Q: Which surface of the protein-export chaperone SecB from Lachnospiraceae does this 83-residue minibinder cover?

Target: MDCVLKLNALVFDDITFKRLGMHSDNELEISFSVSIGTNIADQDIKKVSVKVLGEKREEYSFEIQASGFFSFEGNAEDSIIQQNAVAIVMPYIRSEVSLLTAQPGVEPVVIPPLNIAEMMSDNKR

Starting binder: MKKERRKRSDLPPYRFRSKTDKGPDDDDEMELKEFTFTLSEREFKIFSKMSVEELKEFFPFFSDEEIELIKNIIKAVWEVFFS

This is the structural model for those sequences.
């Protein structure tokens, strides 16, 4: 399968962090909002926005939103293209979460990198 | 929607705009799909292990294709953020 998914631009729409306290035993709760846009006139033009809201009650909260703009060349199902576009945006989100939580008095969130090529080859069912 | 449940495993279904809906500001030529879920670390772990068929019980409004996407996102969040 000869497919090229090109990231033409990536922007951060929002990055915020609020400290509420120095330590709590509360669970980190993460909320995701994903928006996938396809150009009406050109099905190969995609937009993906990912918003992450994190909250550790009484300790901190954060919000990150990133948008990626893509063009696709090749033959693949739309869902596969969309999955790979989201997968390209996710590492940028991961890096910002790691930076925001690497402050003194906060337990760092460290996230391993993703392998996009393997994710595309594993898309069966 | 003001409908709510005590457990968030039955989160409000993600919202799709119609194929002619516009996103914010300058997306007037984009057809948008949007989904939102709020899960704890424990819930991400549990859902990341579910099959497509199991996930359909929690997200009954979505097509098989959309469930596959949701499954991959949940799995990626678990692997990236928590494992």
């Amino acid at each position: 399968m000869d497919c090229v998914l090109k990231l033409n631009a990536l922007v951060f729409d929002d990055i915020t962090f609020k400290r509420l306290g120095m330590h709590s035993d509360n669970e980190l709760e993460i909320s995701f909002s994903v928006s996938i846009g396809t150009n009406i006139a050109d099905q190969d033009i995609k937009k993906v926005s990912v918003k992450v809201l994190g909250e550790k009650r009484e300790e901190y909260s954060f919000e990150i939103q990133a948008s990626g703009f893509f063009s696709f060349e090749g033959n693949a199902e739309d869902s596969i293209i969309q999955q790979n576009a989201v997968a390209i945006v996710m590492p940028y989100i991961r890096s910002e979460v790691s930076l925001l939580t690497a402050q003194p008095g906060v337990e760092p969130v460290v996230i391993p990198p993703l392998n996009i090529a393997e994710m595309m080859s594993d898309n069966k069912r | 929607m003001k409908k709510e449940r005590r457990k968030r495993s039955d989160l409000p279904p993600y919202r799709f705009r119609s194929k002619t809906d516009k996103g914010p500001d300058d997306d007037d030529e984009m057809e948008l799909k949007e989904f939102t879920f709020t899960l704890s670390e424990r819930e991400f772990k549990i859902f990341s292990k579910m099959s497509v068929e199991e996930l359909k019980e929690f997200f009954p409004f979505f097509s098989d294709e959309e469930i596959e996407l949701i499954k991959n996102i949940i799995k990626a969040v678990w692997e990236v953020f928590f494992s």

A: It covers the edge of a sheet, along target I30 to I40, and the neighbouring helical surface around Q83, V86 and M90. The binder's second strand pairs with that edge through backbone hydrogen bonds, while its third helix lies alongside. Every structure and outcome here is computed, and no binding has been measured.

Q: Beginning with that as the working design, what do L39F, F44Q, V52I and L69F do to the binder?

A: This design scores below the start and is dropped. Originally, binder L39 pairs with target I30, F44 rests against target F32, L69 meets target Q83, and V52 has no steady partner. The new complex cannot be placed reliably. Trading an aromatic ring for polar glutamine may cost hydrophobic contact, but no change is isolated.

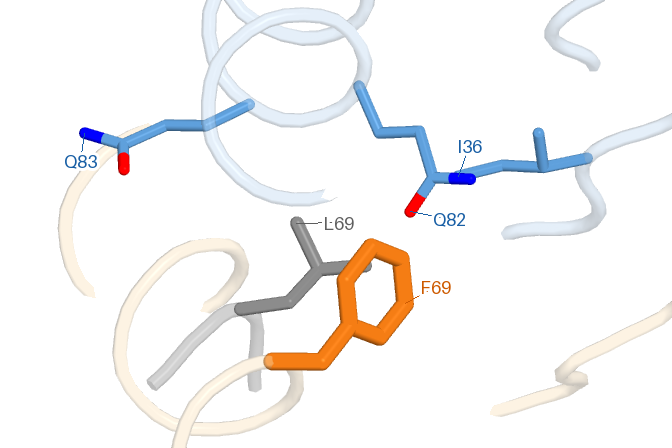
Binder change L69F is shown near target I36, Q82 and Q83, with the old side chain gray, the new one orange and target residues blue. Throughout, dashed lines are the polar contacts of just the one model drawn; a bond that most other predictions lack is treated as absent in the text.

Q: What about L39M, F44W and N72F?

A: They score above the start and become the working design. Binder M39 keeps the backbone pairing. W44 retains the contact with target F32, reaches target I30 and hydrogen-bonds to its backbone, which phenylalanine's ring cannot do. F72 gives up asparagine's hydrogen bond to target Q83 but spreads across Q83, V86, A87, M119 and M120. Larger rings plausibly suit these mostly nonpolar patches, although the pose also shifts.

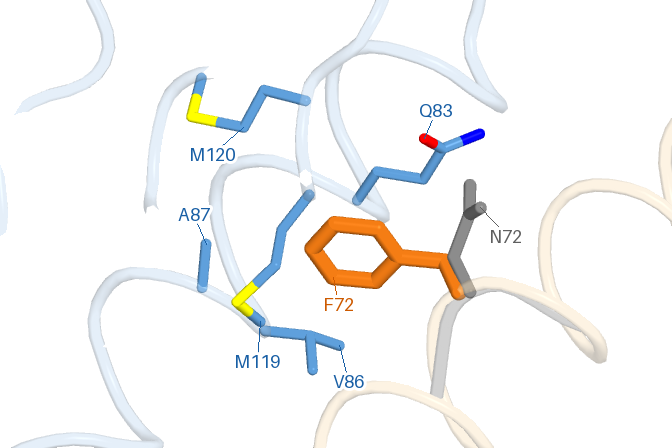
Binder change N72F is shown with target Q83, V86, A87, M119 and M120.

Q: How do F35V, F37Y and V80A fare?

A: The design scores below the working one, which stays. Binder F35 and F37 ordinarily pair with target V34 and F32, and V80 nestles among target M90, R94, I111 and L114. With the changes, the binder's position is uncertain. Shrinking two hydrophobic side chains could leave gaps, and tyrosine's hydroxyl might lack a partner.

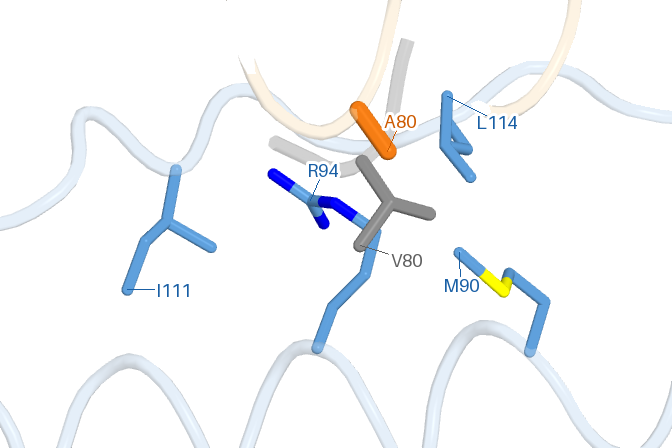
Binder change V80A is shown with target M90, R94, I111 and L114.

Q: And L11N, T20I, F37L and S40P?

A: These score far above the working design, and all four carry forward. Binder L37 preserves the backbone bond to target F32, so that pairing needs no aromatic ring. P40 settles against target E27, which serine only grazed, and its rigidity may steady the strand's end. Positions 11 and 20 have no steady target contact before or after. Elsewhere, binder D21 gains a salt bridge to target K47. These modest differences do not fully explain so large a gain.

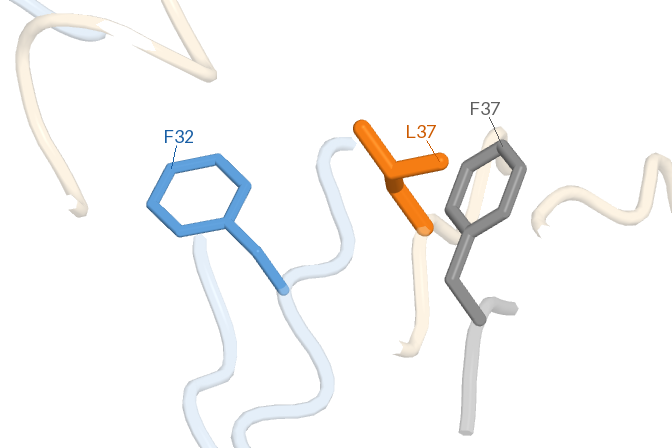
Binder change F37L is shown beside target F32.

Q: What comes of T36W, W44L, F72E and S83E?

A: The result scores far below the working design and is discarded. No dependable pose emerges, so only the old contacts offer clues. Binder T36 loses the hydroxyl suited to bonding with target S33, and leucine cannot make W44's side-chain hydrogen bond. E72 puts a charge where a ring covered target V86 and A87. Any of these could hurt, while binder S83 had no steady contact to lose.

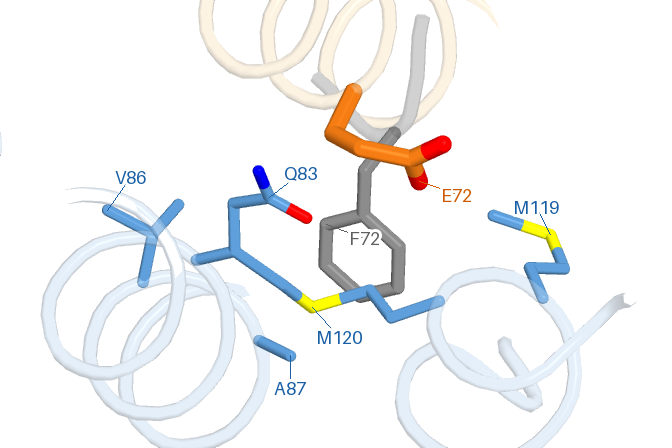
Binder change F72E is shown with target Q83, V86, A87, M119 and M120.

Q: How does the pair E31K and V80T compare?

A: It scores below, leaving the working design in place. Binder K31 pairs with the backbone of target T38, where E31 only brushed target I36 and G37. T80 keeps valine's contacts with target M90 and R94 and adds I111, but binder E34 loses its hold on target S33 and S35. A hydroxyl may be unwelcome beside methionine and isoleucine, though the charge reversal could also matter.

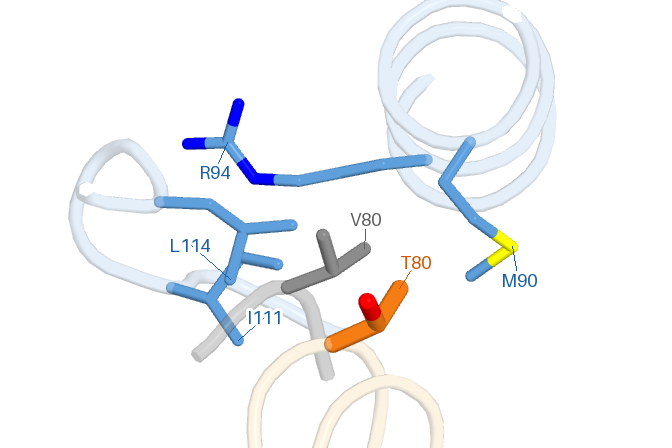
Binder change V80T is shown with target M90, R94, I111 and L114.

Q: What happens with E68L, L69M, F82Y and S83A?

A: This design scores below the working one and is set aside. Binder L68 gains a hydrogen bond involving backbone with target N123. Y82 bonds to the backbone of target L28 while keeping phenylalanine's contacts, and position 83 stays unengaged. However, M69 holds only target Q82, whereas leucine spanned S79, Q82 and Q83. The new bonds may not repay that narrower coverage.

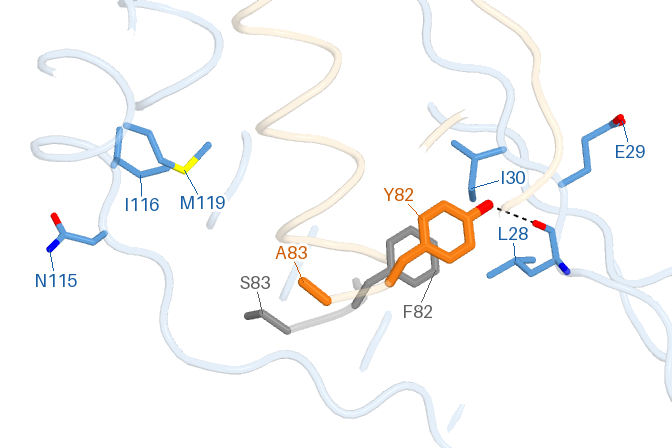
Binder changes F82Y and S83A are shown with target L28, E29, I30, N115, I116 and M119.

Q: Where do E29L, L32I, F35L and A76Q land?

A: They score above the working design and replace it. Binder L29 lies against target I40 and pairs with its backbone, where glutamate made only glancing contact. A hydrophobic neighbour plausibly suits that isoleucine. Binder E31 also pairs with target T38, extending the shared sheet. L35 keeps its bond to target V34, I32 touches target S35 to G37 more lightly than leucine did, and Q76, like alanine, just skims target M90.

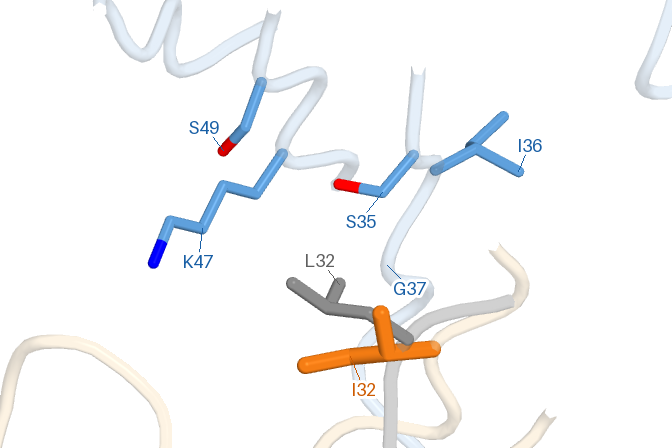
Binder change L32I is shown with target S35, I36, G37, K47 and S49.

Q: What is the effect of S48A and S83Q?

A: Together they score below the working design, so neither is kept. Neither serine has a steady target contact, nor does binder A48, and Q83 of the binder merely grazes target V110. Binder E65 loses a bond to target S79, while E41 and R42 gain bonds to target E27. The contacts give no clear reason for the decline.

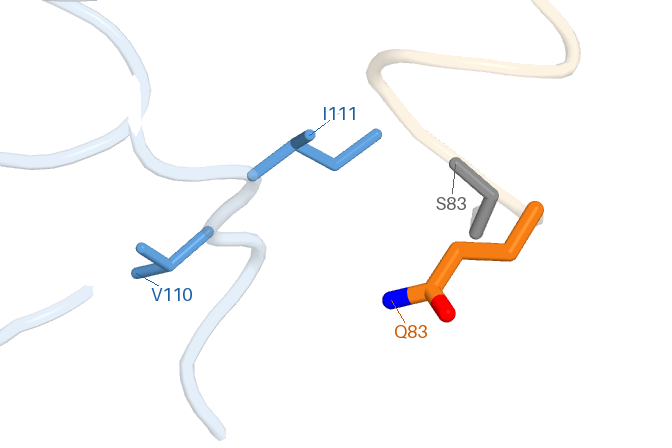
Binder change S83Q is shown with target V110 and I111.

Q: And P24R with F81T?

A: That design scores far below the working one and goes no further. Binder R24 meets target F69 just as proline did. F81, however, filled a hydrophobic pocket of target I30, V52, F62 and V97, whereas T81 only brushes target V109 and V110. Binder K33 also loses its salt bridge to target D78. The vacated pocket is the likelier cause, since threonine is both smaller and more polar.

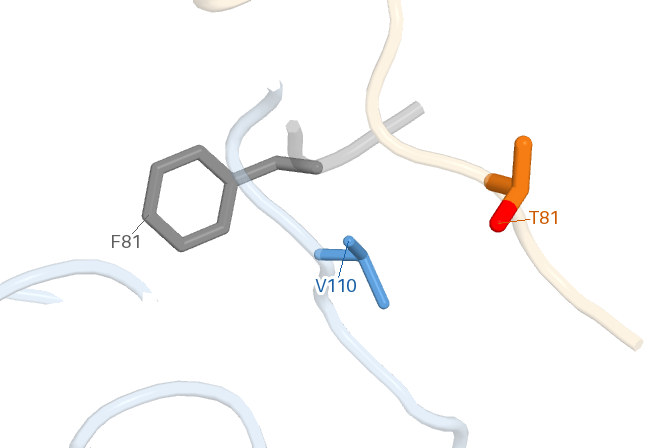
Binder change F81T is shown near target V110, with the old binder laid onto the new pose.

Q: How about P24A, L35Y, V80I and F82Y?

A: They score below the working design, which stands. Binder A24 still touches target F69, Y35 still pairs with target V34, and Y82 again bonds to the backbone of target L28. I80 moves from target M90 and R94 to I111, while binder L29 loses its close fit with target I40. The extra bulk may disturb how helix and strand sit together.

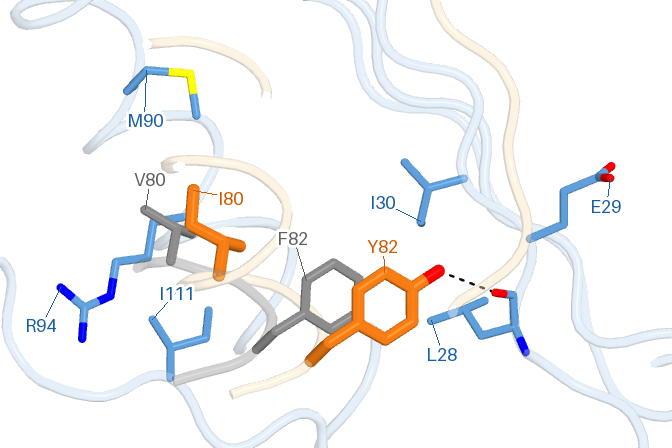
Binder changes V80I and F82Y are shown with target L28, E29, I30, M90, R94 and I111.

Q: What do D26T and M30I give?

A: This pair scores above the working design and is adopted. Position 26 has no steady target contact either way. Binder I30 keeps methionine's contacts with target G37, T38 and N39 but not K47, and binder P24 leaves target F69. The contacts therefore do not explain the gain. Isoleucine's branched side chain favors strands, so it may stabilize the pairing segment.

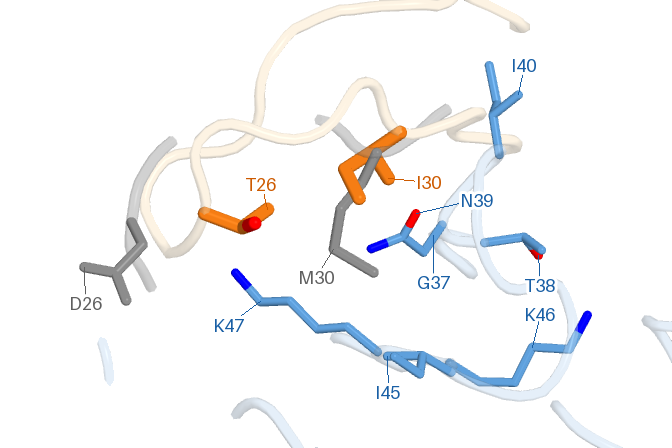
Binder changes M30I and D26T are shown with target G37 to I40 and I45 to K47.

Q: What follows from V80E and F81H?

A: The design scores far below the working one and is not retained. Binder E80 trades valine's contact with target M90 for R94 and I111, forming a salt bridge with R94. H81 keeps target V97 and reaches V109, but loses I30, V52 and F62. As with threonine, a more polar residue leaves most of that pocket unfilled, and the salt bridge apparently cannot compensate.

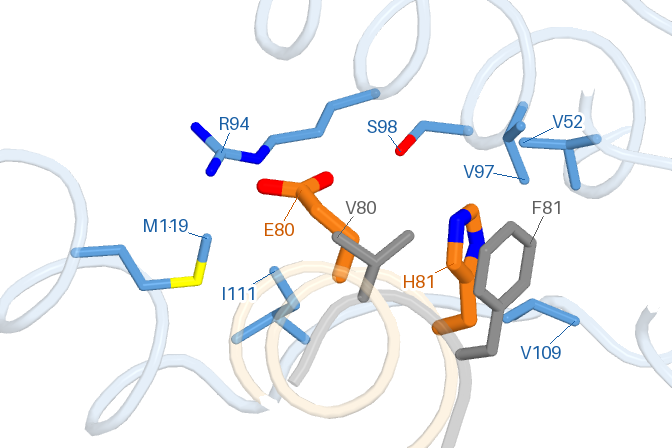
Binder changes F81H and V80E are shown with target V52, R94, V97, S98, V109, I111 and M119.

Q: How do E41N, E68Q, L69P and E79M turn out?

A: Their design scores far below, and the working design remains. Binder N41 keeps the pairing with target L28 but loses the bond to target E27. Q68 drops a faint contact with target Q83, and M79 newly reaches target M119. Of leucine's three partners, P69 retains only target Q83, and nearby binder F72 loses target V86 and A87. Proline lacks the backbone hydrogen a helix needs, so distortion is a reasonable suspicion.

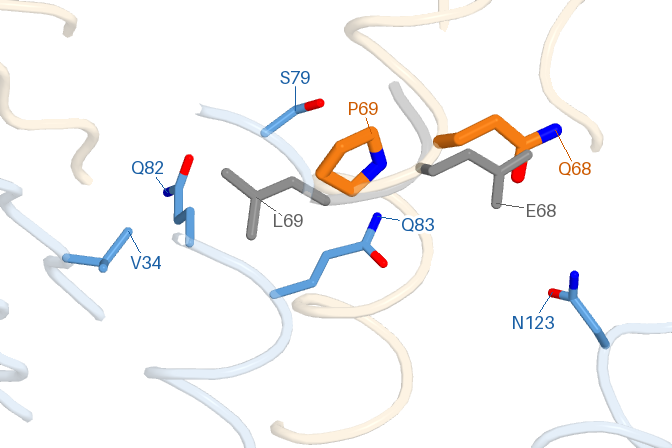
Binder changes L69P and E68Q are shown with target V34, S79, Q82, Q83 and N123.

Q: What about D28S, I32L, E34I and L35Y?

A: These score far below the working design and are left behind. Binder S28 loses aspartate's hydrogen bond to target N39, and I34 keeps target S35 but not S33. L32 touches the target as lightly as isoleucine, and Y35 maintains the backbone pairing. The salt bridge from binder K33 to target D78 also disappears. Weakened polar contacts along the sheet edge may explain the fall.

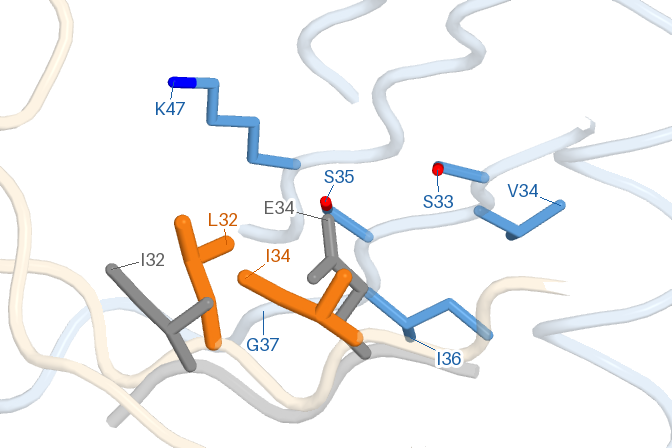
Binder changes I32L and E34I are shown with target S33 to G37 and K47.

Q: And L29I, E31Y, L35Y and E41A?

A: This combination also scores far below the working design and is dropped. Binder positions 29 and 31 lose their backbone bonds to target I40 and T38. Instead, I29 lies against target G37, N39 and K47, and Y31 hovers near target S35 to G37, suggesting that the strand has slipped. Y35 stays paired, while A41 keeps target L28 but loses its bond to target E27.

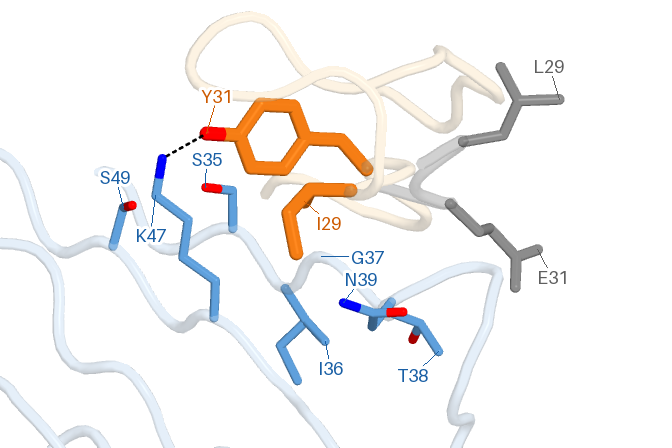
Binder changes E31Y and L29I are shown with target S35 to N39, K47 and S49.

Q: Which design is best overall?

A: It is the one completed by D26T and M30I, which also carries L39M, F44W, N72F, L11N, T20I, F37L, S40P, E29L, L32I, F35L and A76Q. It scores far above the start, with a confidently predicted interface.

Final binder: MKKERRKRSDNPPYRFRSKIDKGPDTDDLIEIKELTLTMPEREWKIFSKMSVEELKEFFPFFSDEEIELIKFIIKQVWEVFFS

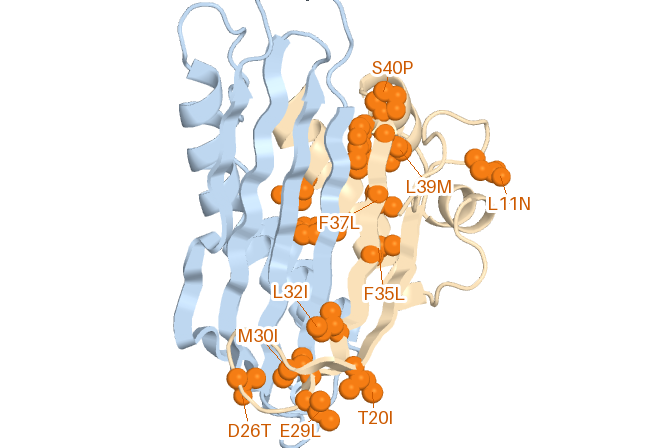
The whole final complex shows the target in pale blue and the binder in pale orange, with side chains that differ from the start as orange spheres.

Q: What does this target want from a binder?

A: The predictions favor a long paired strand, with binder positions 29 to 41 bonding to the backbone from target I40 to L28. They favor leucine at binder 29, 35 and 37, isoleucine at 30, and polar partners along the edge: binder D28 for target N39, K33 for target D78, and T36 for target S33.

Beside the strand, they favor hydrophobic coverage. Binder F81 fills the pocket of target I30, V52, F62 and V97, W44 covers and hydrogen-bonds to target I30, and F72 spans target Q83, V86 and A87. Binder L69 and V80 fit against the target's helical surface.

The predictions disfavor polar replacements at binder 80 and 81, charge at 72, proline at 69, tyrosine at 35 and anything that shortens the strand pairing. Since changes always come in groups, each of these preferences is an inference.